The starting design is a nanobody that sits against its target, an HTH TetR-type domain-containing protein from Bacillales, using all three CDR loops and part of its framework. All structures here are models, so every binding effect is a prediction rather than a measurement.

Target sequence: MSPRVSKEHLKQRRADILEAARQVFIEHGYEHTTMKHVMEAADVSRGGLYQYFSNKEDLFEALLEEGLTEETEDSLEKVESYWSLLMQLLFGEDGSPDTEMDPLAPSKLEFFITGRNDERRRAYGEKRYEMGLRIYDDLIKRGQKSGEFSDRYDSELVARSIITFIDGLALDHAILPDEKVKLKEQSALFVDYLKMALDVSSS

Starting nanobody: QVQLQESGGGLVQPGGSLRLSCAASGTSSLGFLVGWYRQAPGKERELVASIHVFRGLKYAESVEGRFTISRDNVKNTLYLQMNSLKPEDTAMYYCRDVLTNSWGQGTQVTVSS

Structure prediction before any mutation:
Amino acid sequence: MSPRVSKEHLKQRRADILEAARQVFIEHGYEHTTMKHVMEAADVSRGGLYQYFSNKEDLFEALLEEGLTEETEDSLEKVESYWSLLMQLLFGEDGSPDTEMDPLAPSKLEFFITGRNDERRRAYGEKRYEMGLRIYDDLIKRGQKSGEFSDRYDSELVARSIITFIDGLALDHAILPDEKVKLKEQSALFVDYLKMALDVSSS
Amino acid sequence: QVQLQESGGGLVQPGGSLRLSCAASGTSSLGFLVGWYRQAPGKERELVASIHVFRGLKYAESVEGRFTISRDNVKNTLYLQMNSLKPEDTAMYYCRDVLTNSWGQGTQVTVSS
């Protein structure tokens, strides 16, 4: 006897729960969020939630995984502008410095900081850092090989500086009023630093 | 070069649902920033929803809570679940892969009484 609910419907239910959970984590932070908060926000029963997620940590990790992909280096060889791609990798769709912080960023920082003595969370954090480092490093290295970027600095070191900047902004967002973060101004200045480090024309 | 093929469009009544699919083929997988755009007649193409490897999901304000974007990396396919459709959602819907600057041919969604 086959299931009455399609695989596509089940995937949609899971996605809907994750979106509701995202809003809960934004509002309460990681530590103060409970599975009950998520059940209420997603309008699901306990069985409806635990069918997909065993605990808060599994739920938060699933939320963090929604965007992830295994990039292939072959795709990068077809690029017209490595700078444009770097800006889109850093800032998203239009490649322009942000005007709004990711509202989940403080909860992400909290998740990893409070889990620094937990073996599972440390391993997960290290894996995510390494994946992000590889994506930035591969893009920058390709730009250096193409001649678009200077090879004055090691590509991995430039990639690490980007991750440090992003993490620093998340901390600023967590502890400062939005207007004191100077998000647009700081991001624009960091773009200028990258242009200088990679020797990209300022036109 | 990635080739993108949309499907799943059609005619639907207000309040109905559609699920769009975008199959990627060719020599490489969908990249770090993929999304759905739409263009109504006489209007500019606008972002509907996107998935960014680091920044996560993004939705246009007009569709938030009604549409859900997702991807299946095994099937190399991008999806858009559209619920509670409204006449203003009528448009040609395109998928895009920013890494290769690739666009699909589009699939028509028409929401009418």

Numbering runs sequentially along each chain, with no antibody scheme. In CDR1, the binder's Phe32 rests against the target's Leu85, Gln88 and Leu89. In CDR2, Phe54 meets target Leu89, Gly132, Ile135 and Tyr136, while His52 and Arg55 hydrogen-bond to the target backbone between Gln88 and Phe91. In CDR3, Leu99 touches target Ser75 and Leu85. Each round makes substitutions in the running best, initially this design.

## Round 1

Problem: Is the R55E, L57F variant in CDR2 a predicted improvement or regression in binding?

Solution: A large regression, with no reliable pose. Arg55 had hydrogen-bonded to the backbone of target Leu90 and Phe91 and paired with target Asp98, roles a negative glutamate cannot fill. The loss may also involve replacing Leu57, which lay against target Glu66.

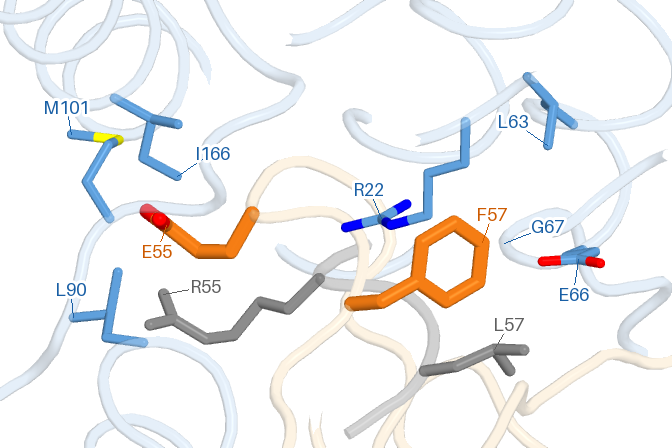
R55E and L57F near target Arg22, Glu66 and Leu90, with old side chains gray, new ones orange and target residues blue. Only one of the repeated predictions is pictured each time, with dashes for its possible hydrogen bonds; the text counts only contacts that most of the models share.

## Round 2

Problem: Are L33P in CDR1 and T100S in CDR3 expected to strengthen the binder's hold?

Solution: No, predicted binding gets much weaker, and the placement is uncertain. Leu33 had covered target Gly92 and Glu93, whereas Thr100 had no steady partner. Proline's backbone constraint makes it the likelier cause.

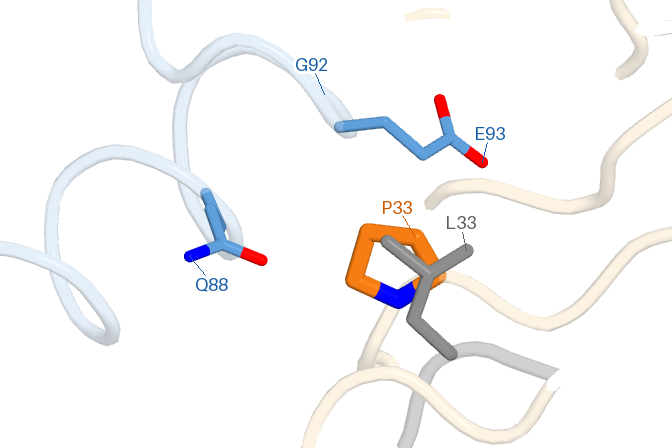
L33P near target Gln88, Gly92 and Glu93.

## Round 3

Problem: Do S28R in CDR1 and L99K in CDR3 improve modeled complementarity?

Solution: Yes, predicted binding improves, and both carry forward. Arg28 replaces a hydrogen bond to target Ser75 with a salt bridge to Asp74. Lys99 trades contact with target Ser75 and Leu85 for a salt bridge to Glu71, although it approaches the positive Arg142. Added positive charge plausibly suits this acidic target loop.

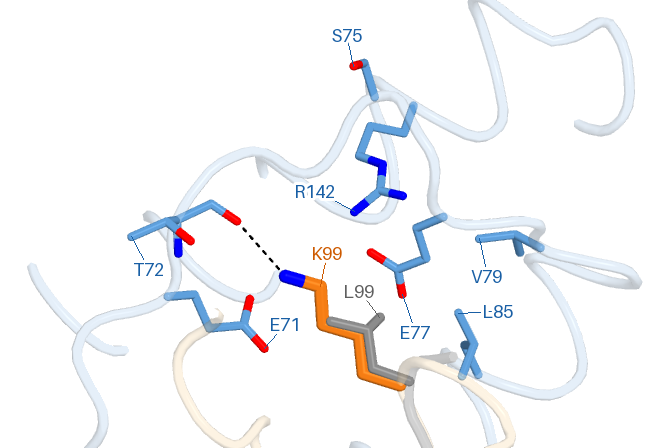
L99K near target Glu71, Ser75, Leu85 and Arg142.

## Round 4

Problem: Is the variant with L33I in CDR1 and V53N in CDR2 a predicted improvement or regression?

Solution: A large regression. Ile33 shifts from target Gly92 toward Gln88 and Leu89, keeping Glu93. Asn53 hydrogen-bonds to the backbone of target Thr69, but puts a polar amide where valine grazed the target's greasy Leu68, Leu89 and Ile135. Shielding that amide from water may cost more than the bond returns.

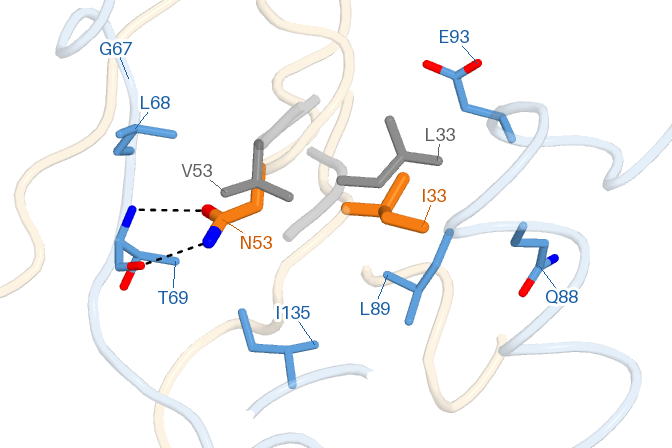
V53N and L33I near target Leu68, Thr69, Leu89 and Ile135.

## Round 5

Problem: Are R28Y and L33G in CDR1, with V53L and L57D in CDR2, expected to strengthen binding?

Solution: No, predicted binding weakens greatly. Tyr28 loses the salt bridge to target Asp74, and Gly33 leaves Gly92 and Glu93 behind. Leu53 reaches target Leu68 and Ile135. Asp57 pairs with target Arg22 but sits near the like-charged Glu19 and Glu66. The losses apparently outweigh the gains.

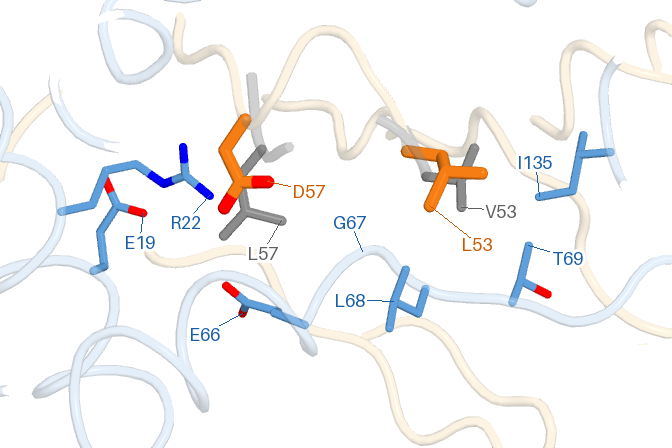
V53L and L57D near target Glu19, Arg22, Glu66, Leu68 and Ile135.

## Round 6

Problem: Do R28K in CDR1 and R55E in CDR2 improve modeled complementarity?

Solution: No, predicted binding worsens. Lys28 keeps its charge but only brushes target Asp74. Glu55 gives up the backbone bonds to target Leu90 and Phe91 and lies against the acidic Asp102. Either change could be responsible.

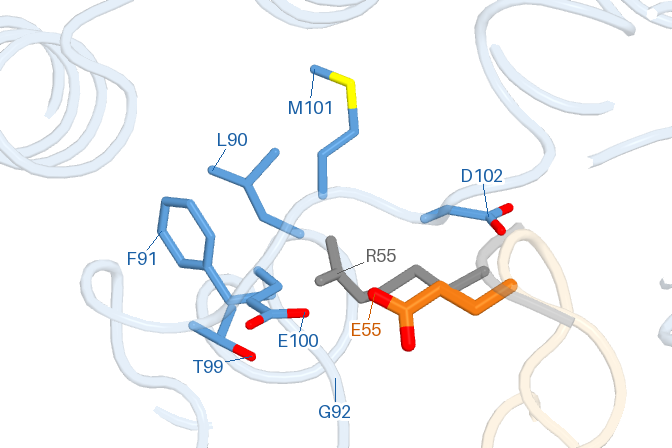
R55E near target Leu90, Phe91 and Asp102.

## Round 7

Problem: Is the variant with G31L in CDR1, F54L and R55K in CDR2 and N101F in CDR3 a predicted improvement or regression?

Solution: A large regression. Leu31 gains contact with target Thr69 and Glu71, and Phe101 finds no steady partner. Leu54 loses target Gly132 and a backbone hydrogen bond with Lys108, while Lys55 keeps the bond to target Leu90 but not to Phe91. Even conservative CDR2 replacements seem to fit less completely.

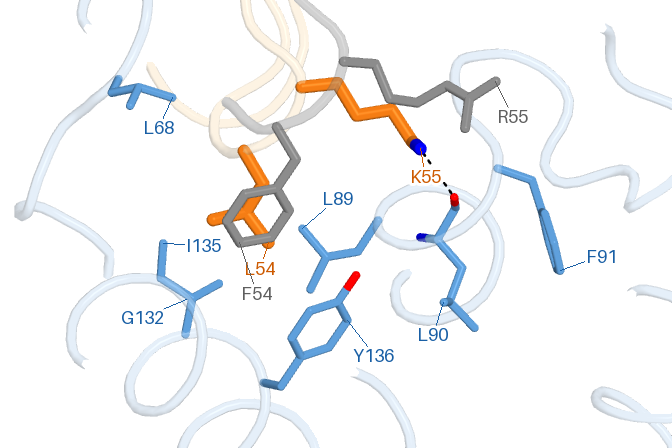
F54L and R55K near target Leu89, Leu90, Phe91, Gly132 and Tyr136.

## Round 8

Problem: Are F32W in CDR1 and R55G in CDR2 expected to tighten the binder's hold?

Solution: No, predicted binding is far weaker. Trp32 retains target Leu85, Gln88 and Leu89 but loses a backbone hydrogen bond with Glu71. Gly55 has no side chain to reach target Leu90 and Phe91, probably the greater cost.

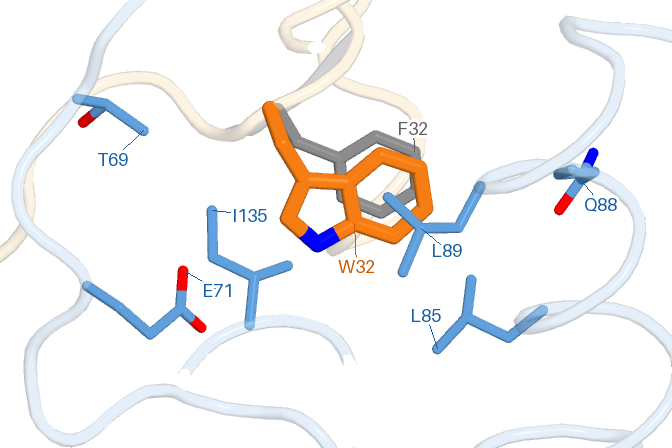
F32W near target Glu71, Leu85, Gln88 and Leu89.

## Round 9

Problem: Do R28S and L33I, both in CDR1, improve modeled complementarity?

Solution: Yes, predicted binding improves, and both carry forward. The restored Ser28 gives up the salt bridge to target Asp74. Ile33 again trades target Gly92 for Gln88 and Leu89, while the binder's Phe32 moves from target Leu85 and Gln88 to Ser75, Leu76 and Ile135. This repacking may explain the gain. It also points to Asn53 as the problem in round 4, though position 28 differs too.

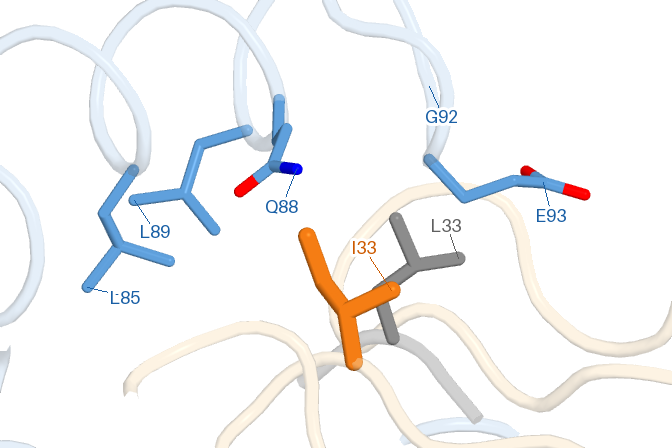
L33I near target Gln88, Leu89, Gly92 and Glu93.

## Round 10

Problem: Is the variant with F32S in CDR1, F54N and K58S in CDR2 and V98G in CDR3 a predicted improvement or regression?

Solution: A large regression, without a dependable pose. Both phenylalanines had covered target Leu89 and Ile135, a hydrophobic surface that small polar residues probably cannot bury. The substitutions also remove Lys58's salt bridge to target Glu93 and the side chain of Val98, which touched target Gln88.

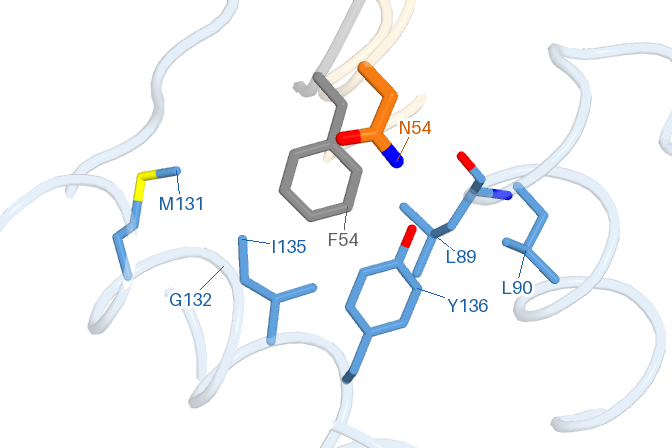
F54N near target Leu89, Ile135 and Tyr136, with the variant laid onto the earlier design's pose.

## Round 11

Problem: Are G56T in CDR2 and N101G in CDR3 expected to strengthen binding?

Solution: No, predicted binding drops sharply. Gly56 only grazed target Gly67, whereas Thr56 meets target Arg22 and Leu104 and hydrogen-bonds to Asp102. Gly101 loses a faint contact with target Glu80. The pose shifts, and the binder's Phe32 leaves target Leu76. Position 56 may lack room for a side chain in the earlier pose.

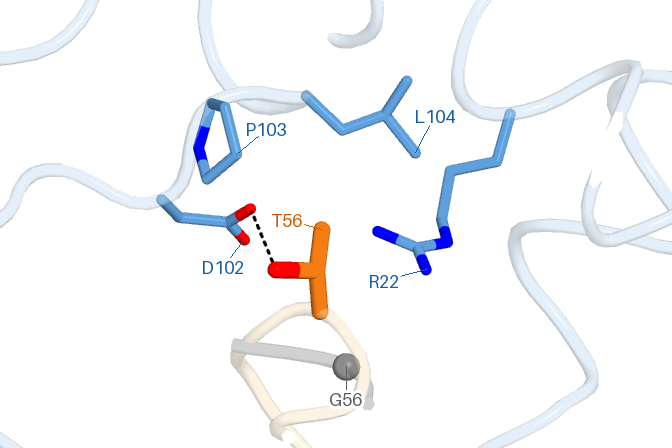
G56T near target Arg22, Asp102 and Leu104, with the old binder laid onto the new pose.

## Round 12

Problem: Do L30Q in CDR1 and L57F in CDR2 improve modeled complementarity?

Solution: No, predicted binding is much worse. Position 30 hardly meets the target either way, and Phe57 touches target Glu66 just as leucine did. Elsewhere, the binder's Phe32 loses target Ser75 and Lys99 loses its bond to target Asp74. The substituted residues' own contacts do not explain the drop.

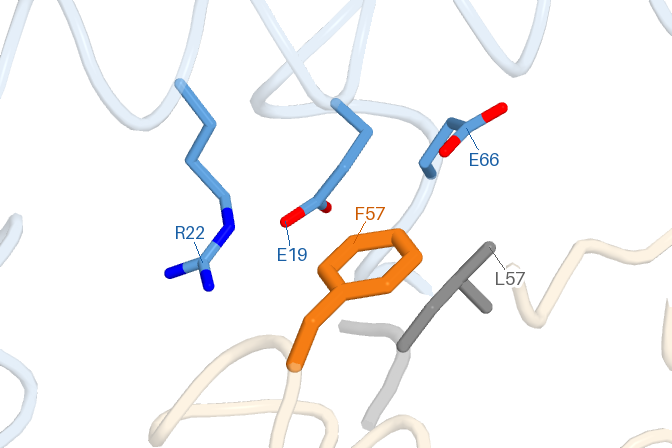
L57F near target Glu19, Arg22 and Glu66.

## Round 13

Problem: Is the variant with S29Y and F32S in CDR1, F54W in CDR2 and R96S in CDR3 a predicted improvement or regression?

Solution: A large regression, with no trustworthy placement. Ser29 and Arg96 had been marginal to the interface. More likely, Ser32 leaves target Leu76, Leu89 and Ile135 uncovered, and Trp54 may be too bulky beside target Gly132.

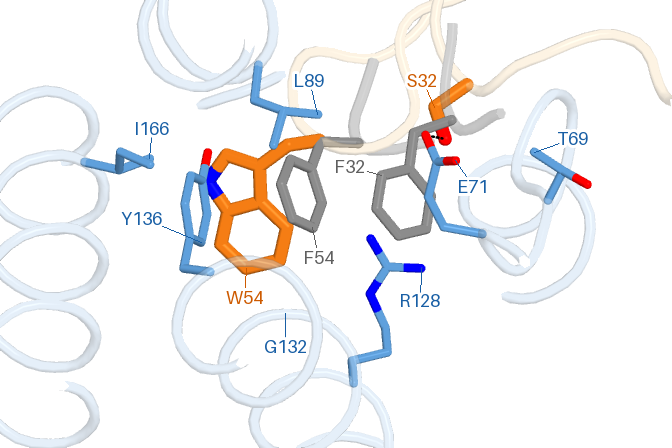
F54W and F32S near target Leu89, Gly132 and Tyr136.

## Round 14

Problem: Are S28T in CDR1, H52N and V53I in CDR2 and T100D in CDR3 expected to strengthen the hold?

Solution: No, predicted binding weakens. Thr28 and Ile53 keep their predecessors' contacts. Asn52 retains the backbone bond to target Gln88 but loses hold of Leu89 and Gly92, while Asp100 draws away from target Lys78. Losing histidine's ring, which both packs and hydrogen-bonds, is a plausible cause.

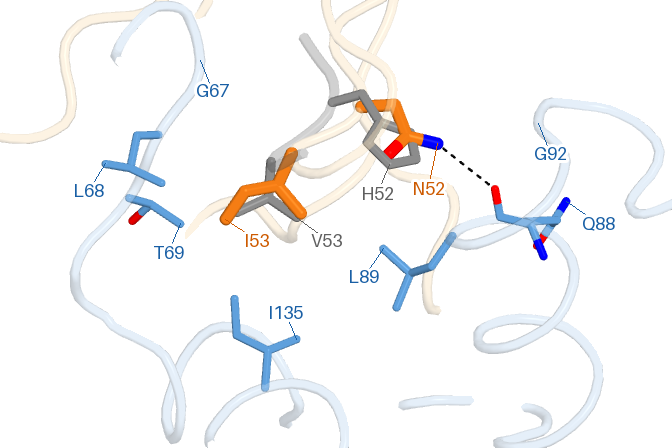
H52N and V53I near target Leu68, Gln88, Leu89 and Ile135.

## Round 15

Problem: Do L30F, G31Y and V34A in CDR1, with V53I in CDR2, improve modeled complementarity?

Solution: Yes, predicted binding improves, and all four carry forward. Where glycine merely brushed target Ser75, Tyr31 spreads across Thr69, Glu70, Glu71 and Ser75. The binder's Ser28 gains hydrogen bonds with target Thr72 and Asp74. Ile53 keeps target Ile135 but leaves Leu68, and Phe30 and Ala34 make no steady contact. Tyrosine's broad ring and polar tip plausibly suit this polar loop, although its effect is not isolated.

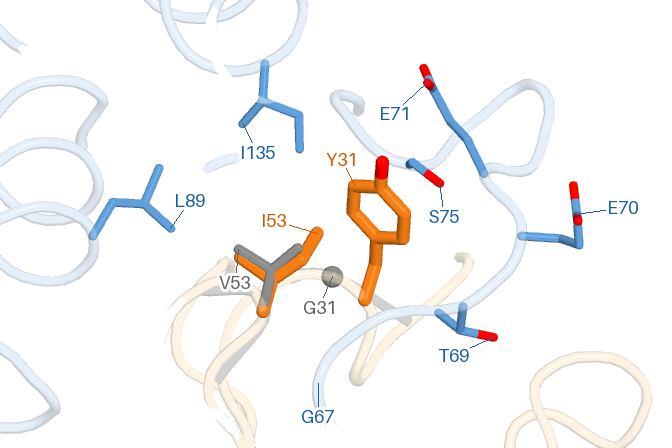
V53I and G31Y near target Thr69, Glu70, Glu71, Ser75 and Ile135.

## Round 16

Problem: Is the variant with Y31S in CDR1 and K99L in CDR3 a predicted improvement or regression?

Solution: A regression. Ser31 only skims the target loop that tyrosine covered. Lys99 had been hydrogen-bonding to the backbone of target Asp74, Ser75 and Glu77. Leu99 touches target Ser75, Val79 and Leu85, but its side chain cannot donate such bonds. Both substitutions probably loosen the grip on this loop.

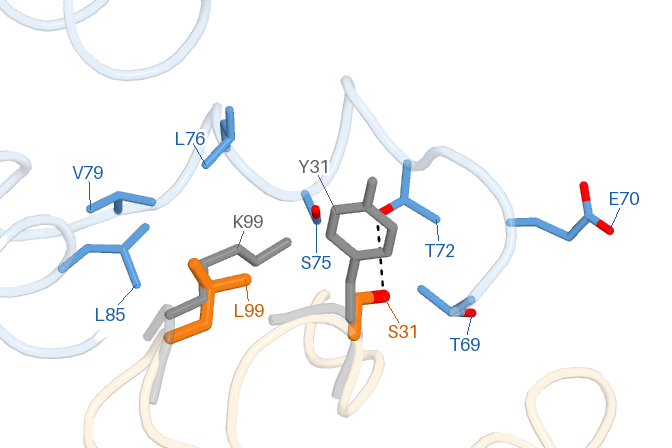
K99L and Y31S near target Thr69, Ser75, Val79 and Leu85.

## Round 17

Problem: Are Y31D in CDR1, I51Y and I53V in CDR2 and R96S in CDR3 expected to strengthen binding?

Solution: No, predicted binding gets weaker. Asp31 keeps only target Ser75 and brings negative charge to an acidic loop, a likely mismatch. Tyr51 adds target Leu68 to its contact with Gly67, Val53 still meets target Ile135, and Ser96 loses only faint contacts. The binder's Lys58 also loses its salt bridge to target Glu93.

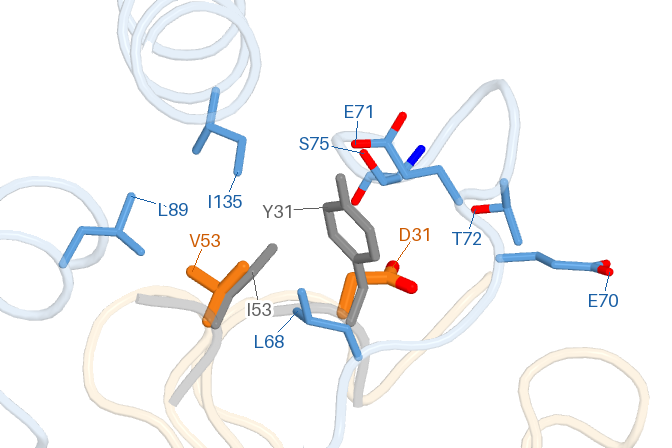
Y31D and I53V near target Glu70, Glu71, Ser75 and Ile135.

## Round 18

Problem: Do Y31S in CDR1 and R55N in CDR2 improve modeled complementarity?

Solution: No, predicted binding worsens greatly. Ser31 again covers little of the target loop, Asn55 loses the backbone bonds to target Leu90 and Phe91, and the pose shifts. Y31S accompanied a smaller loss in round 16, suggesting that asparagine's short reach adds to the damage.

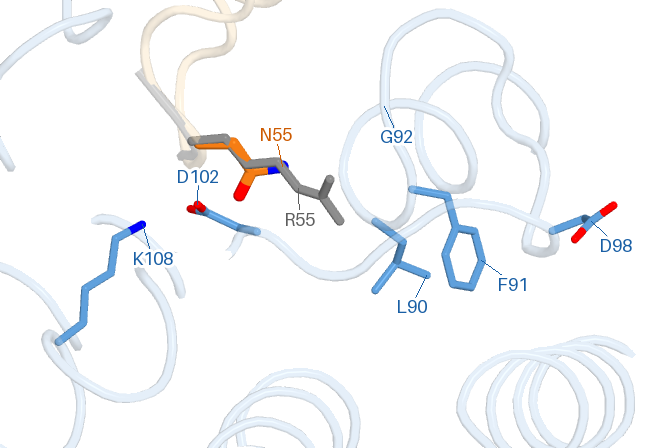
R55N near target Leu90, Phe91, Asp102 and Lys108.

## What the target wants

The best design overall comes from round 15. It differs from the start by L30F, G31Y, L33I, V34A, V53I and L99K, and is predicted to bind far better, with a confidently modeled interface.

Final nanobody: QVQLQESGGGLVQPGGSLRLSCAASGTSSFYFIAGWYRQAPGKERELVASIHIFRGLKYAESVEGRFTISRDNVKNTLYLQMNSLKPEDTAMYYCRDVKTNSWGQGTQVTVSS

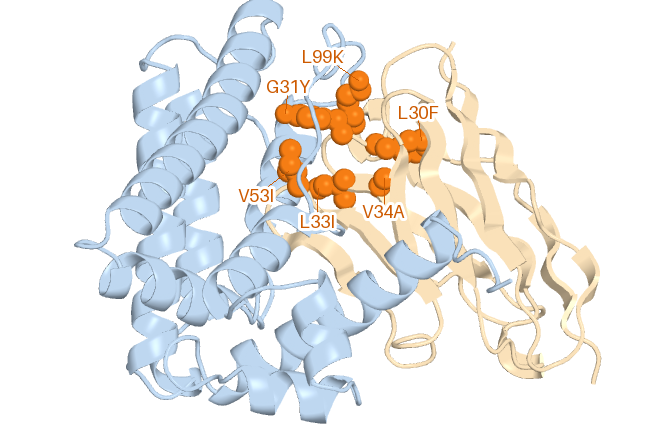
The final complex, with the target pale blue, the binder pale orange and side chains that differ from the start as orange spheres.

The predictions favor a hydrophobic center, with the binder's Phe32, Ile33, Ile53 and Phe54 covering the target surface around Leu89 and Ile135. Beside it, they favor hydrogen-bond donors that reach the target backbone: His52 for target Gln88 and Leu89, and the long Arg55 for target Leu90 and Phe91. Along the target's acidic loop from Thr69 to Glu80, they favor a broad Tyr31, a small polar Ser28 and a long, positive Lys99. The binder's Lys58 complements target Glu93.

The predictions disfavor replacing either central phenylalanine or Arg55, shrinking Tyr31, or placing proline or glycine at 33, asparagine at 52 or 53, threonine at 56, or phenylalanine or aspartate at 57. Since every round combined substitutions, these preferences are inferences from the overall pattern.